Side-chain swaps in an antibody Fv against an XkdN-like protein

A glutamine sits in a surface loop of the XkdN-like protein from Brevibacillus, with acidic residues close by on either side. Its amide can both give and accept hydrogen bonds, and its short carbon stem offers a surface for packing. This protein is the target, and the binder is an antibody Fv.

Target sequence: MTDDLLKALLDADKKPEKEVPLKRFGTFRIRALDDQEIEDSQERATFGKTVDQTKKALIMIQKATIEPDWSHPDLLAKYETQDPVKVVEKTLLPGERIKLVSEILDLSGYDIGTAVDQVKN

Starting design: VH: QVQLVQSGAEVKKPGSSVKVSCKASGGTDSSNLVSWVRQAPGQGLEYLGWILTTEDKTKYNEKFKGRVTITADKSTSTAYMELSSLRSEDTAVYYCARNSPRSPESFGLDYWGQGTMVTVSS VL: DVVMTQSPLSLPVTLGQPASISCRSSQSVATSDGENNLYWFQQRPGQSPRRLIYKVSNRSSGVPDRFSGSGSGTDFTLKISRVEAEDVGVYYCMQVLHDPPTFGQGTKLEIK

Co-folded model of the target and the binder:
């Protein structure tokens, strides 16, 4: 094992953050999700044997977003809900959700974007 | 710190209306959501409704159907609650409350006014 | 409306002894992300309510660490590890997930 690899492993950040530009809103800040957070998102989106993939994605966005605050009282009041996941759903366009989930998964160590690009090409 | 100062006590006759004011002062670090809660003498707390002042959006507890009106004047940082067709059962202390924006919670009611006693008697 | 049921409604306690207040909701108060929207308030005699605990277990600013909250789903508990004279008053739980927000009946804490 090289000294550079060892140093990289010692310096590793389990919760990296990044900014994601969205046309309508400007810049969001997101963080990586760990295994437990992703598993929890799937569990809460599971009804019987079926995973509601849309709901799973919304929960992941809610958990991973540093800015904006999806639990802001004014947003909850605007959308007449106490559920910040419902705020995410009502605020974001489908393409914006897909973009955010893709960035969250990439930041969390998944190679989904590259695999998708390879299939499309 | 945000302070919520309410208007003074009122004595009203049945069938009349009351309008209670709630002025925010001393800071800008509260949410734009103002909630109203009441407490009859010797009894518990009852949620009346809220206003989101940036959207002029309101929501009312259906129990008070058509009798409660919540408004706000942003230029004076004041919210108002008006209760009409007063009955003796409406005798209560009326509170306004707001959330802290630093740790935003739903309707967490972090800051409370001092309360306004409204007495309905003939 | 979601009914919040507190137990006991009257709680006489000896100074320095622990106190425990139960709150049960008629429906789950958890949002889709699993967070429980259960709050605790204290109302001292002649005063406005004061928030003690938000979202089950988080103490509000200035609340002593002898106050703690726990629970999930429909069953929640407020504990005071050592009751002091200033703790006299009425304690309310509140749910905010379901419209309208609703409070428990209150638990009156008194010194024996």
């Amino acid at each position: 094992m090289t000294d550079d690899l060892l140093k990289a492993l010692l310096d590793a950040d389990k919760k990296p953050e990044k900014e994601v530009p969205l046309k309508r809103f400007g810049t969001f800040r997101i963080r990586a999700l760990d295994d437990q957070e992703i598993e929890d998102s799937q569990e809460r989106a599971t009804f019987g044997k079926t995973v509601d993939q849309t709901k799973k994605a919304l929960i992941m966005i809610q958990k991973a977003t540093i800015e904006p605050d999806w639990s802001h009282p004014d947003l909850l009041a605007k959308y007449e809900t106490q559920d910040p996941v419902k705020v995410v759903e009502k605020t974001l366009l489908p393409g914006e959700r897909i973009k955010l989930v893709s960035e969250i998964l990439d930041l969390s160590g998944y190679d989904i974007g590259t695999a998708v690009d390879q299939v499309k090409n | 710190q945000v302070q919520l100062v309410q208007s003074g006590a009122e004595v009203k006759k049945p069938g009349s209306s009351v309008k209670v004011s709630c002025k925010a002062s001393g800071g800008t670090d509260s949410s734009n959501l103002v909630s109203w809660v009441r407490q009859a003498p010797g009894q518990g707390l009852e949620y009346l409704g809220w206003i989101l002042t940036t959207e002029d959006k309101t929501k009312y507890n259906e129990k008070f159907k058509g009798r409660v009106t919540i408004t706000a004047d942003k230029s004076t940082s004041t919210a108002y609650m008006e209760l009409s067709s007063l009955r003796s059962e409406d005798t209560a202390v009326y509170y306004c409350a707001r959330n802290s924006p630093r740790s935003p919670e739903s309707f967490g009611l972090d800051y409370w006014g001092q309360g306004t006693m409204v007495t309905v008697s003939s | 409306d979601v009914v919040m049921t507190q137990s006991p409604l009257s709680l006489p306690v000896t100074l320095g002894q622990p106190a425990s207040i139960s709150c049960r909701s008629s429906q789950s108060v958890a949002t889709s992300d699993g967070e429980n929207n259960l709050y605790w308030f204290q109302q001292r005699p002649g005063q406005s309510p004061r928030r003690l605990i938000y979202k089950v277990s988080n103490r509000s600013s200035g609340v002593p660490d002898r106050f703690s909250g726990s629970g999930s789903g429909t069953d929640f508990t407020l504990k005071i590890s050592r009751v002091e004279a200033e703790d006299v008053g009425v304690y309310y739980c509140m749910q905010v997930l379901h419209d309208p927000p609703t409070f428990g009946q209150g638990t009156k804490l008194e010194i024996k």

All structures and changes in binding described here come from computation, not experiment. Numbering is sequential along each chain and follows no antibody scheme. Binder residues are marked heavy or light, and all others belong to the target. Each candidate is made from the best design so far, called the parent.

1. Light A30E puts a carboxylate in CDR-L1. The starting design has no reliable pose, so the alanine's contacts are unknown. The predicted affinity of the variant, set against the parent, comes out ahead. Light E30 forms a salt bridge with target R44, which probably helps fix the loop in place. The swap is carried forward.

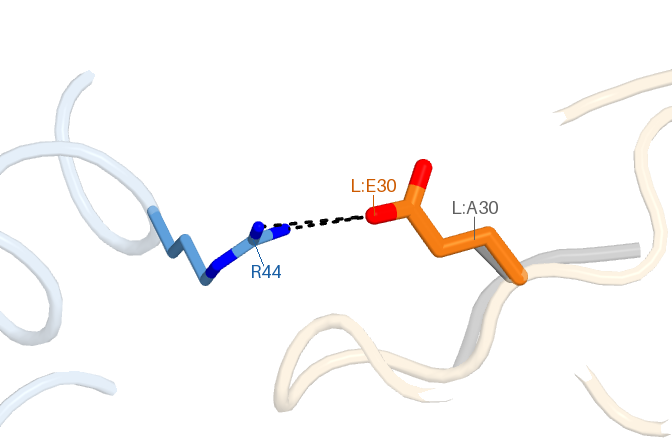
Light A30E is shown beside target R44, with the old side chain gray, the new one orange and the target residue blue. Throughout, dashed lines are the polar contacts of just the one model drawn; the description keeps to bonds found in a majority of the models.

2. Light E30H and light N37F change two CDR-L1 residues: the glutamate paired with R44 and an asparagine that hydrogen-bonds to the backbone of Q82, the target's loop glutamine. Incorporating both is predicted to reduce affinity. No dependable pose emerges. Histidine is mostly neutral and phenylalanine lacks an amide, so either swap could cost a polar contact.

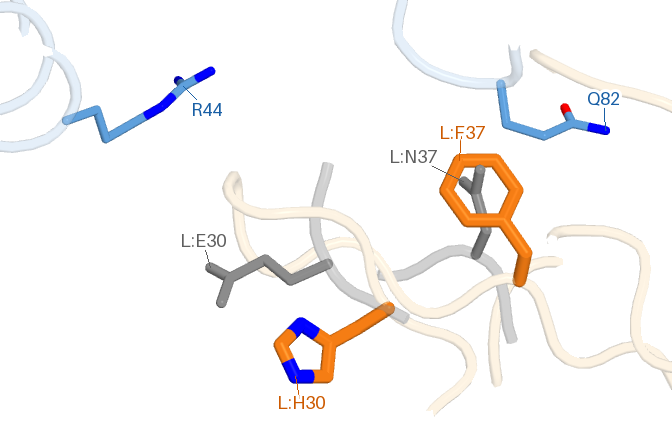
Light E30H and light N37F appear with target R44 and Q82.

3. Light T31H replaces a CDR-L1 threonine that rests against D83 and P84. What this does to modelled binding is reduce it sharply. The variant cannot be placed with confidence, but an imidazole ring may fit poorly where the compact threonine meets the target loop.

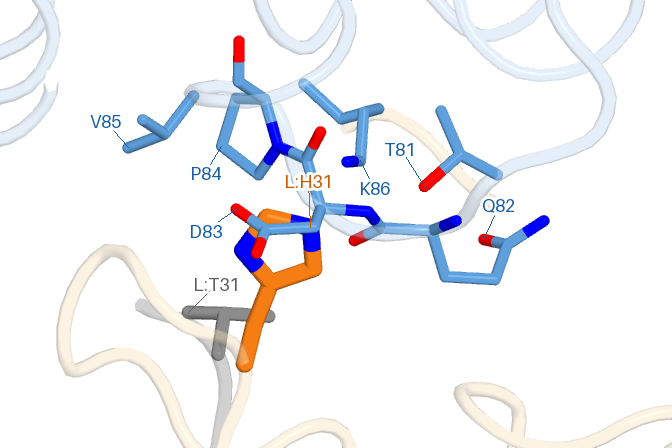
Light T31H is laid onto the parent's pose, beside target residues T81 through K86.

4. Light N37Y removes the asparagine bonded to the Q82 backbone, while light K55H replaces a CDR-L2 lysine that only grazes S71. After these swaps, the binder is expected to show a large loss in affinity. Its position on the target is uncertain. Both candidates with an aromatic ring at light 37 fall behind, which hints at a preference for a small polar residue, although neither tests that position alone.

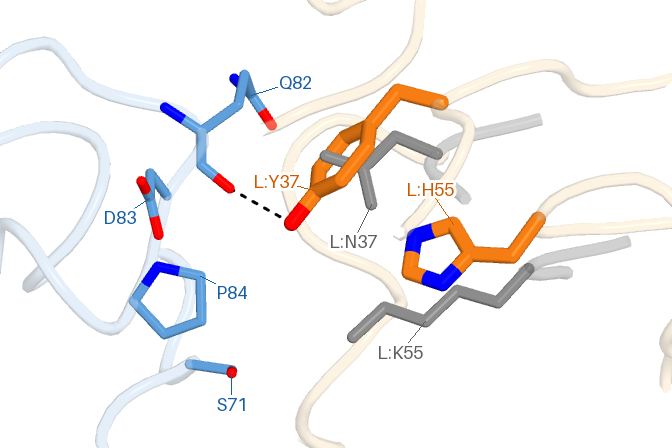
Light N37Y and light K55H are drawn with target S71, Q82, D83 and P84.

5. Heavy S31K replaces a CDR-H1 serine that hydrogen-bonds to D74, and light T31I replaces the threonine lying against D83 and P84. Introduced into the parent, the pair produces a large predicted loss in binding. The new contacts cannot be assigned. Lysine may be too long to reproduce the serine's bond, or isoleucine too bulky and nonpolar beside D83, but the two effects cannot be separated.

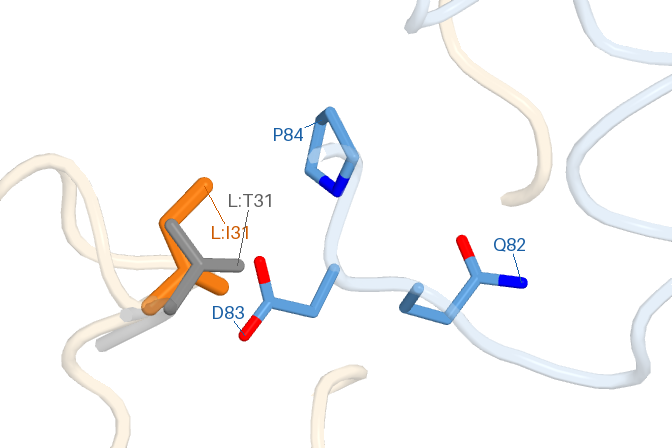
Light T31I is shown with target Q82, D83 and P84.

6. Heavy L52I alters a CDR-H2 leucine that packs against D74, A77 and K78 on a target helix. Set against the parent, the variant's computed affinity comes out far behind, and no trustworthy pose is found. Leucine and isoleucine are isomers, so shape is the likely cause: branching nearer the backbone may spoil the fit against the helix.

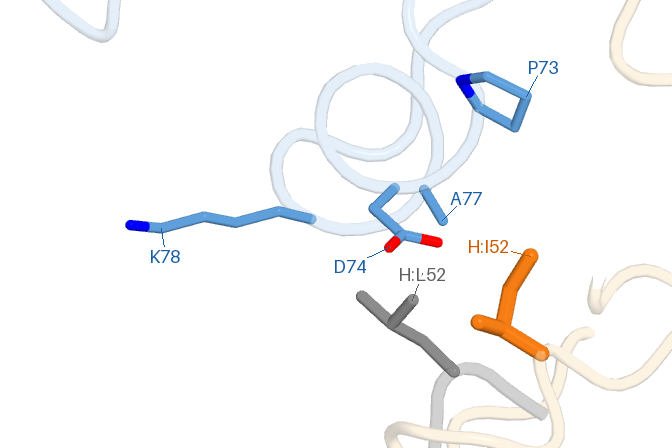
Heavy L52I appears with target P73, D74, A77 and K78.

7. Heavy F107L removes a CDR-H3 ring that contacts A77 and Q82, and light L97R replaces a CDR-L3 leucine that also leans on Q82. Incorporating the two is predicted to reduce affinity greatly. The binder has no convincing placement. A charged group in a packing position could be costly, as could the smaller heavy-chain residue, and neither can be singled out.

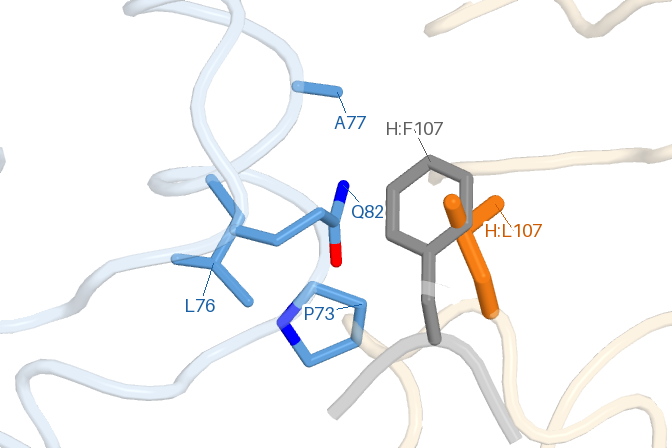
Heavy F107L is laid onto the parent's pose, with target P73, L76, A77 and Q82.

8. Heavy S106Q lengthens a CDR-H3 serine that brushes S71, P73, L76 and Q82. The predicted effect on binding, relative to the parent, is to reduce it. The pose is unresolved, but a serine surrounded by these neighbors may have little room to grow.

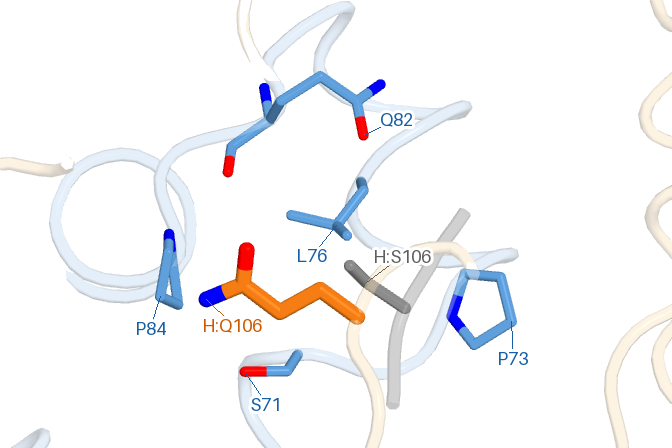
Heavy S106Q is drawn with target S71, P73, L76, Q82 and P84.

9. Heavy N32G removes a CDR-H1 asparagine that hydrogen-bonds to D74 through both backbone and side chain. Heavy P104G removes a CDR-H3 proline with no lasting target contact. After these swaps, the binder shows a predicted gain in affinity. Heavy G32 keeps the backbone bond, heavy G104 lightly meets D69, and heavy F107 now reaches P73, although heavy K59 loses a salt bridge with E80. Glycine's flexibility may let one or both loops settle more favorably. The two swaps are carried forward together.

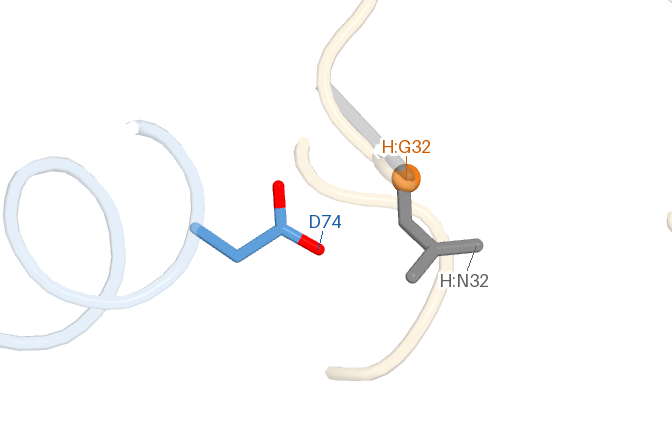
Heavy N32G is shown beside target D74.

10. Heavy L52D puts a charge in place of the leucine lying across D74, A77 and K78. Introduced into the parent, it produces a large loss in modelled binding. The binder adopts a different pose, in which heavy D52 hydrogen-bonds to Q62. Together with the isoleucine result, this suggests that the helix favors both the shape and the nonpolar character of leucine.

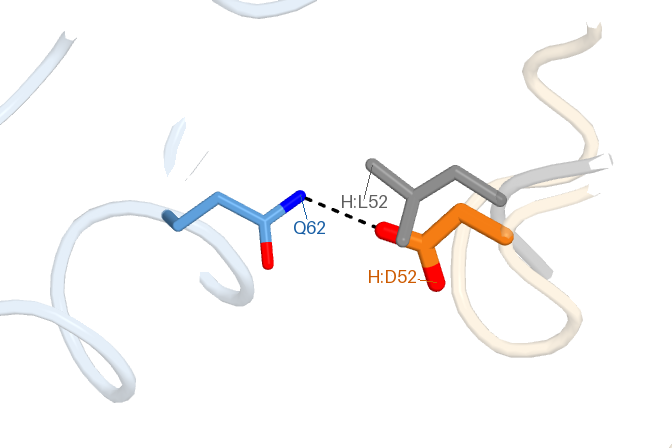
Heavy L52D appears with target Q62, with the parent laid onto the variant's pose.

11. Heavy K59E reverses the charge of a CDR-H2 lysine that now makes only marginal contact with E80. The variant's predicted affinity comes out far behind the parent's, and its pose is unreliable. Repulsion from E80 is a plausible cause, since charges interact without close contact.

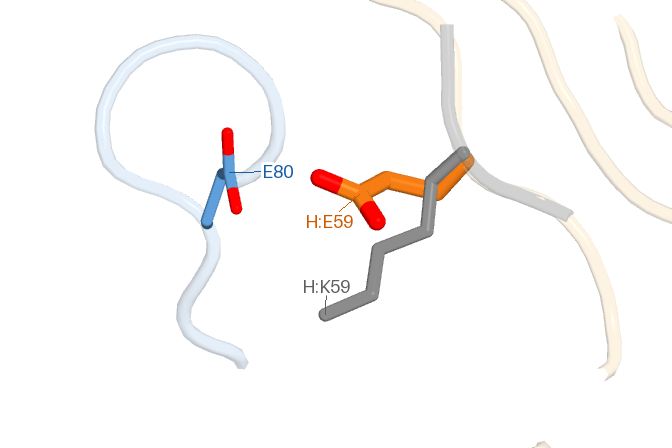
Heavy K59E is laid onto the parent's pose, near target E80.

12. Light L97M changes the CDR-L3 leucine that leans on Q82. Incorporating it is expected to boost affinity. Light M97 packs against the same glutamine, so the contacts alone do not explain the gain, though a flexible, unbranched side chain may fit more closely. This candidate becomes the parent.

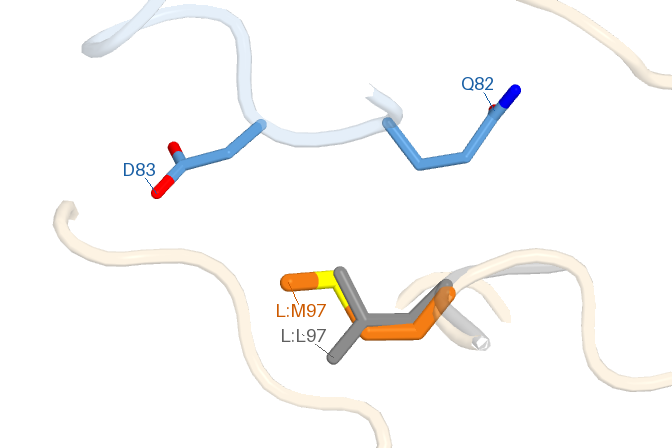
Light L97M is drawn with target Q82 and D83.

13. Light E30R reverses the charge paired with R44, and light T31N replaces the threonine against D83 and P84. What the pair does to predicted binding is reduce it greatly. Light R30 finds no stable partner, while light N31 bonds to the Q82 backbone and touches D83 but no longer P84. Hydrogen bonds also disappear between light D33 and Q62, the light S32 backbone and D83, and the heavy G104 backbone and D69. Repulsion from R44, poorer packing on the loop, or both may unsettle the wider interface.

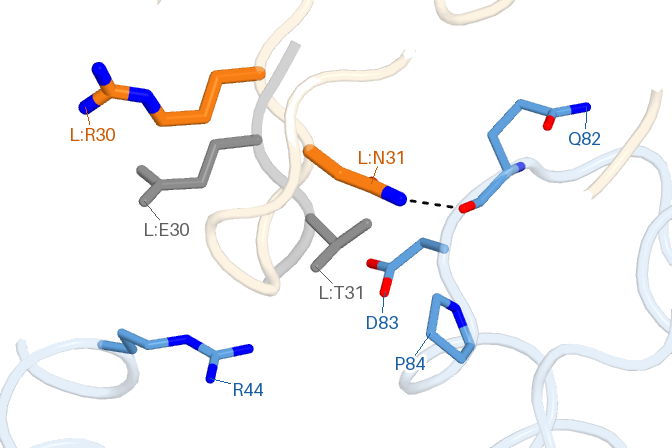
Light E30R and light T31N appear with target R44, Q82, D83 and P84.

14. Heavy S103R replaces a CDR-H3 serine that scarcely reaches D69. After this swap, the binder shows a computed gain in affinity over the parent. Heavy R103 hydrogen-bonds to the backbone of T65, I66 and P68 and packs against I66 and D69, while heavy S106 gains a bond to the S71 backbone. Arginine probably suits this loop because its long side chain carries several donors out to exposed carbonyl oxygens. The swap is kept.

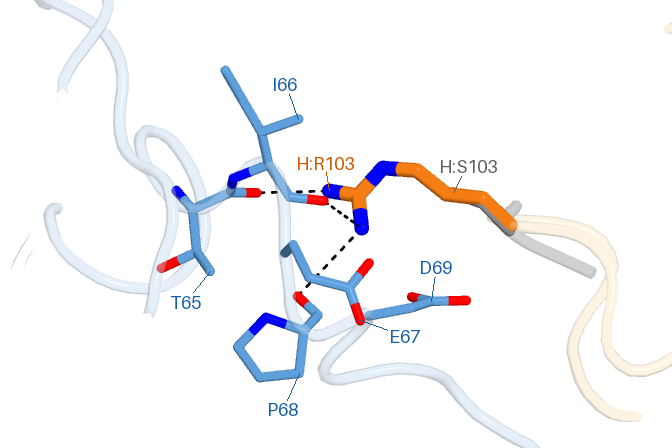
Heavy S103R is shown with target T65, I66, E67, P68 and D69.

15. Heavy W50L shrinks a CDR-H2 tryptophan that rests on A77. Introduced into the parent, it produces a large predicted loss in binding. Heavy L50 makes no consistent target contact, heavy F107 loses its packing on P73 and A77, and heavy S106 trades its bond to S71 for simple packing. The indole seems both to reach the helix and to support CDR-H3.

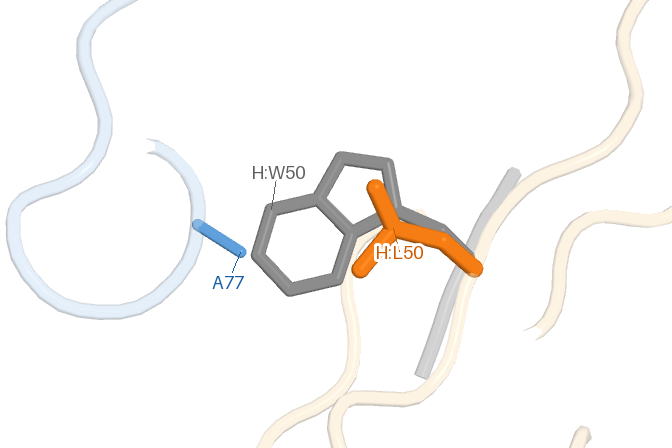
Heavy W50L is drawn beside target A77.

16. Heavy F107N replaces the ring that covers P73, L76, A77 and Q82. The variant's predicted affinity, set against the parent, comes out about even. Heavy N107 still touches P73 and now hydrogen-bonds to Q82, and heavy L33 gains contact with P73. These additions may offset the lost packing. The parent stays unchanged.

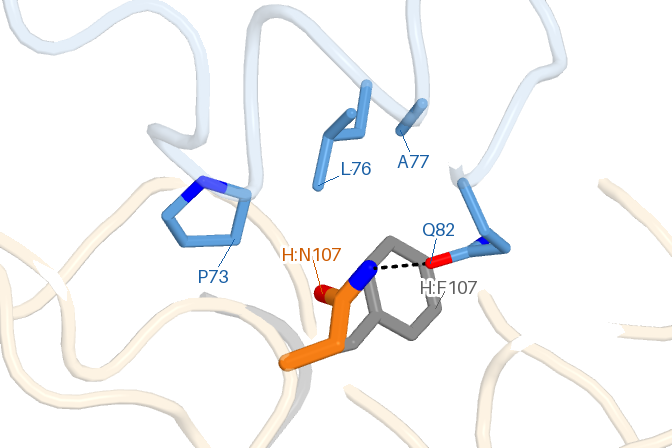
Heavy F107N appears with target P73, L76, A77 and Q82.

The best design is candidate 14, which carries light A30E and L97M along with heavy N32G, S103R and P104G. It is predicted to bind far better than the starting design, and its interface is modelled with confidence.

Final design: VH: QVQLVQSGAEVKKPGSSVKVSCKASGGTDSSGLVSWVRQAPGQGLEYLGWILTTEDKTKYNEKFKGRVTITADKSTSTAYMELSSLRSEDTAVYYCARNSPRRGESFGLDYWGQGTMVTVSS VL: DVVMTQSPLSLPVTLGQPASISCRSSQSVETSDGENNLYWFQQRPGQSPRRLIYKVSNRSSGVPDRFSGSGSGTDFTLKISRVEAEDVGVYYCMQVMHDPPTFGQGTKLEIK

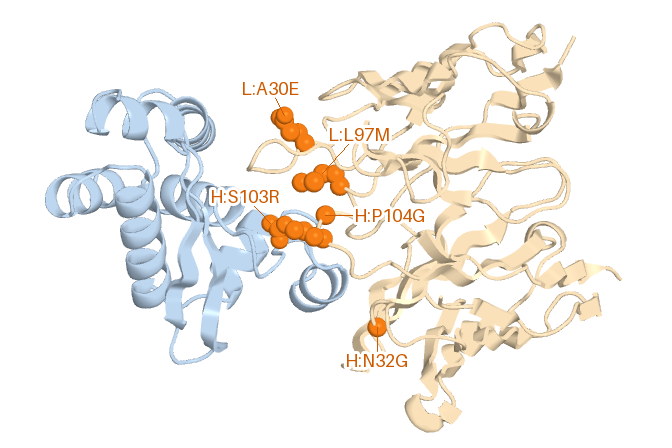
The final complex shows the target in pale blue, the binder in pale orange and the side chains that differ from the start as orange spheres.

On the target helix from P73 to K78, the predictions favor well-fitted nonpolar side chains: tryptophan at heavy 50 and leucine at heavy 52. Heavy S31 and the heavy G32 backbone add hydrogen bonds to D74. Heavy 107, between this helix and Q82, accepts phenylalanine or asparagine about equally. Along the loop from T65 to S71, the models favor arginine at heavy 103 and a small serine at heavy 106, both bonding to the target backbone. Glycines at heavy 32 and 104 are supported only as a pair.

In the light chain, the predictions favor glutamate at position 30 opposite R44, compact threonine at 31 against D83 and P84, and methionine at 97 against Q82. Light N37, bonded to the Q82 backbone, also appears worth keeping, though it is tested only in paired swaps. The predictions disfavor larger residues at light 31 or heavy 106, a smaller one at heavy 50, and altered branching or charge at heavy 52. They also argue against like charges facing each other, clearly for an acid at heavy 59 near E80 and more tentatively for a base at light 30 near R44.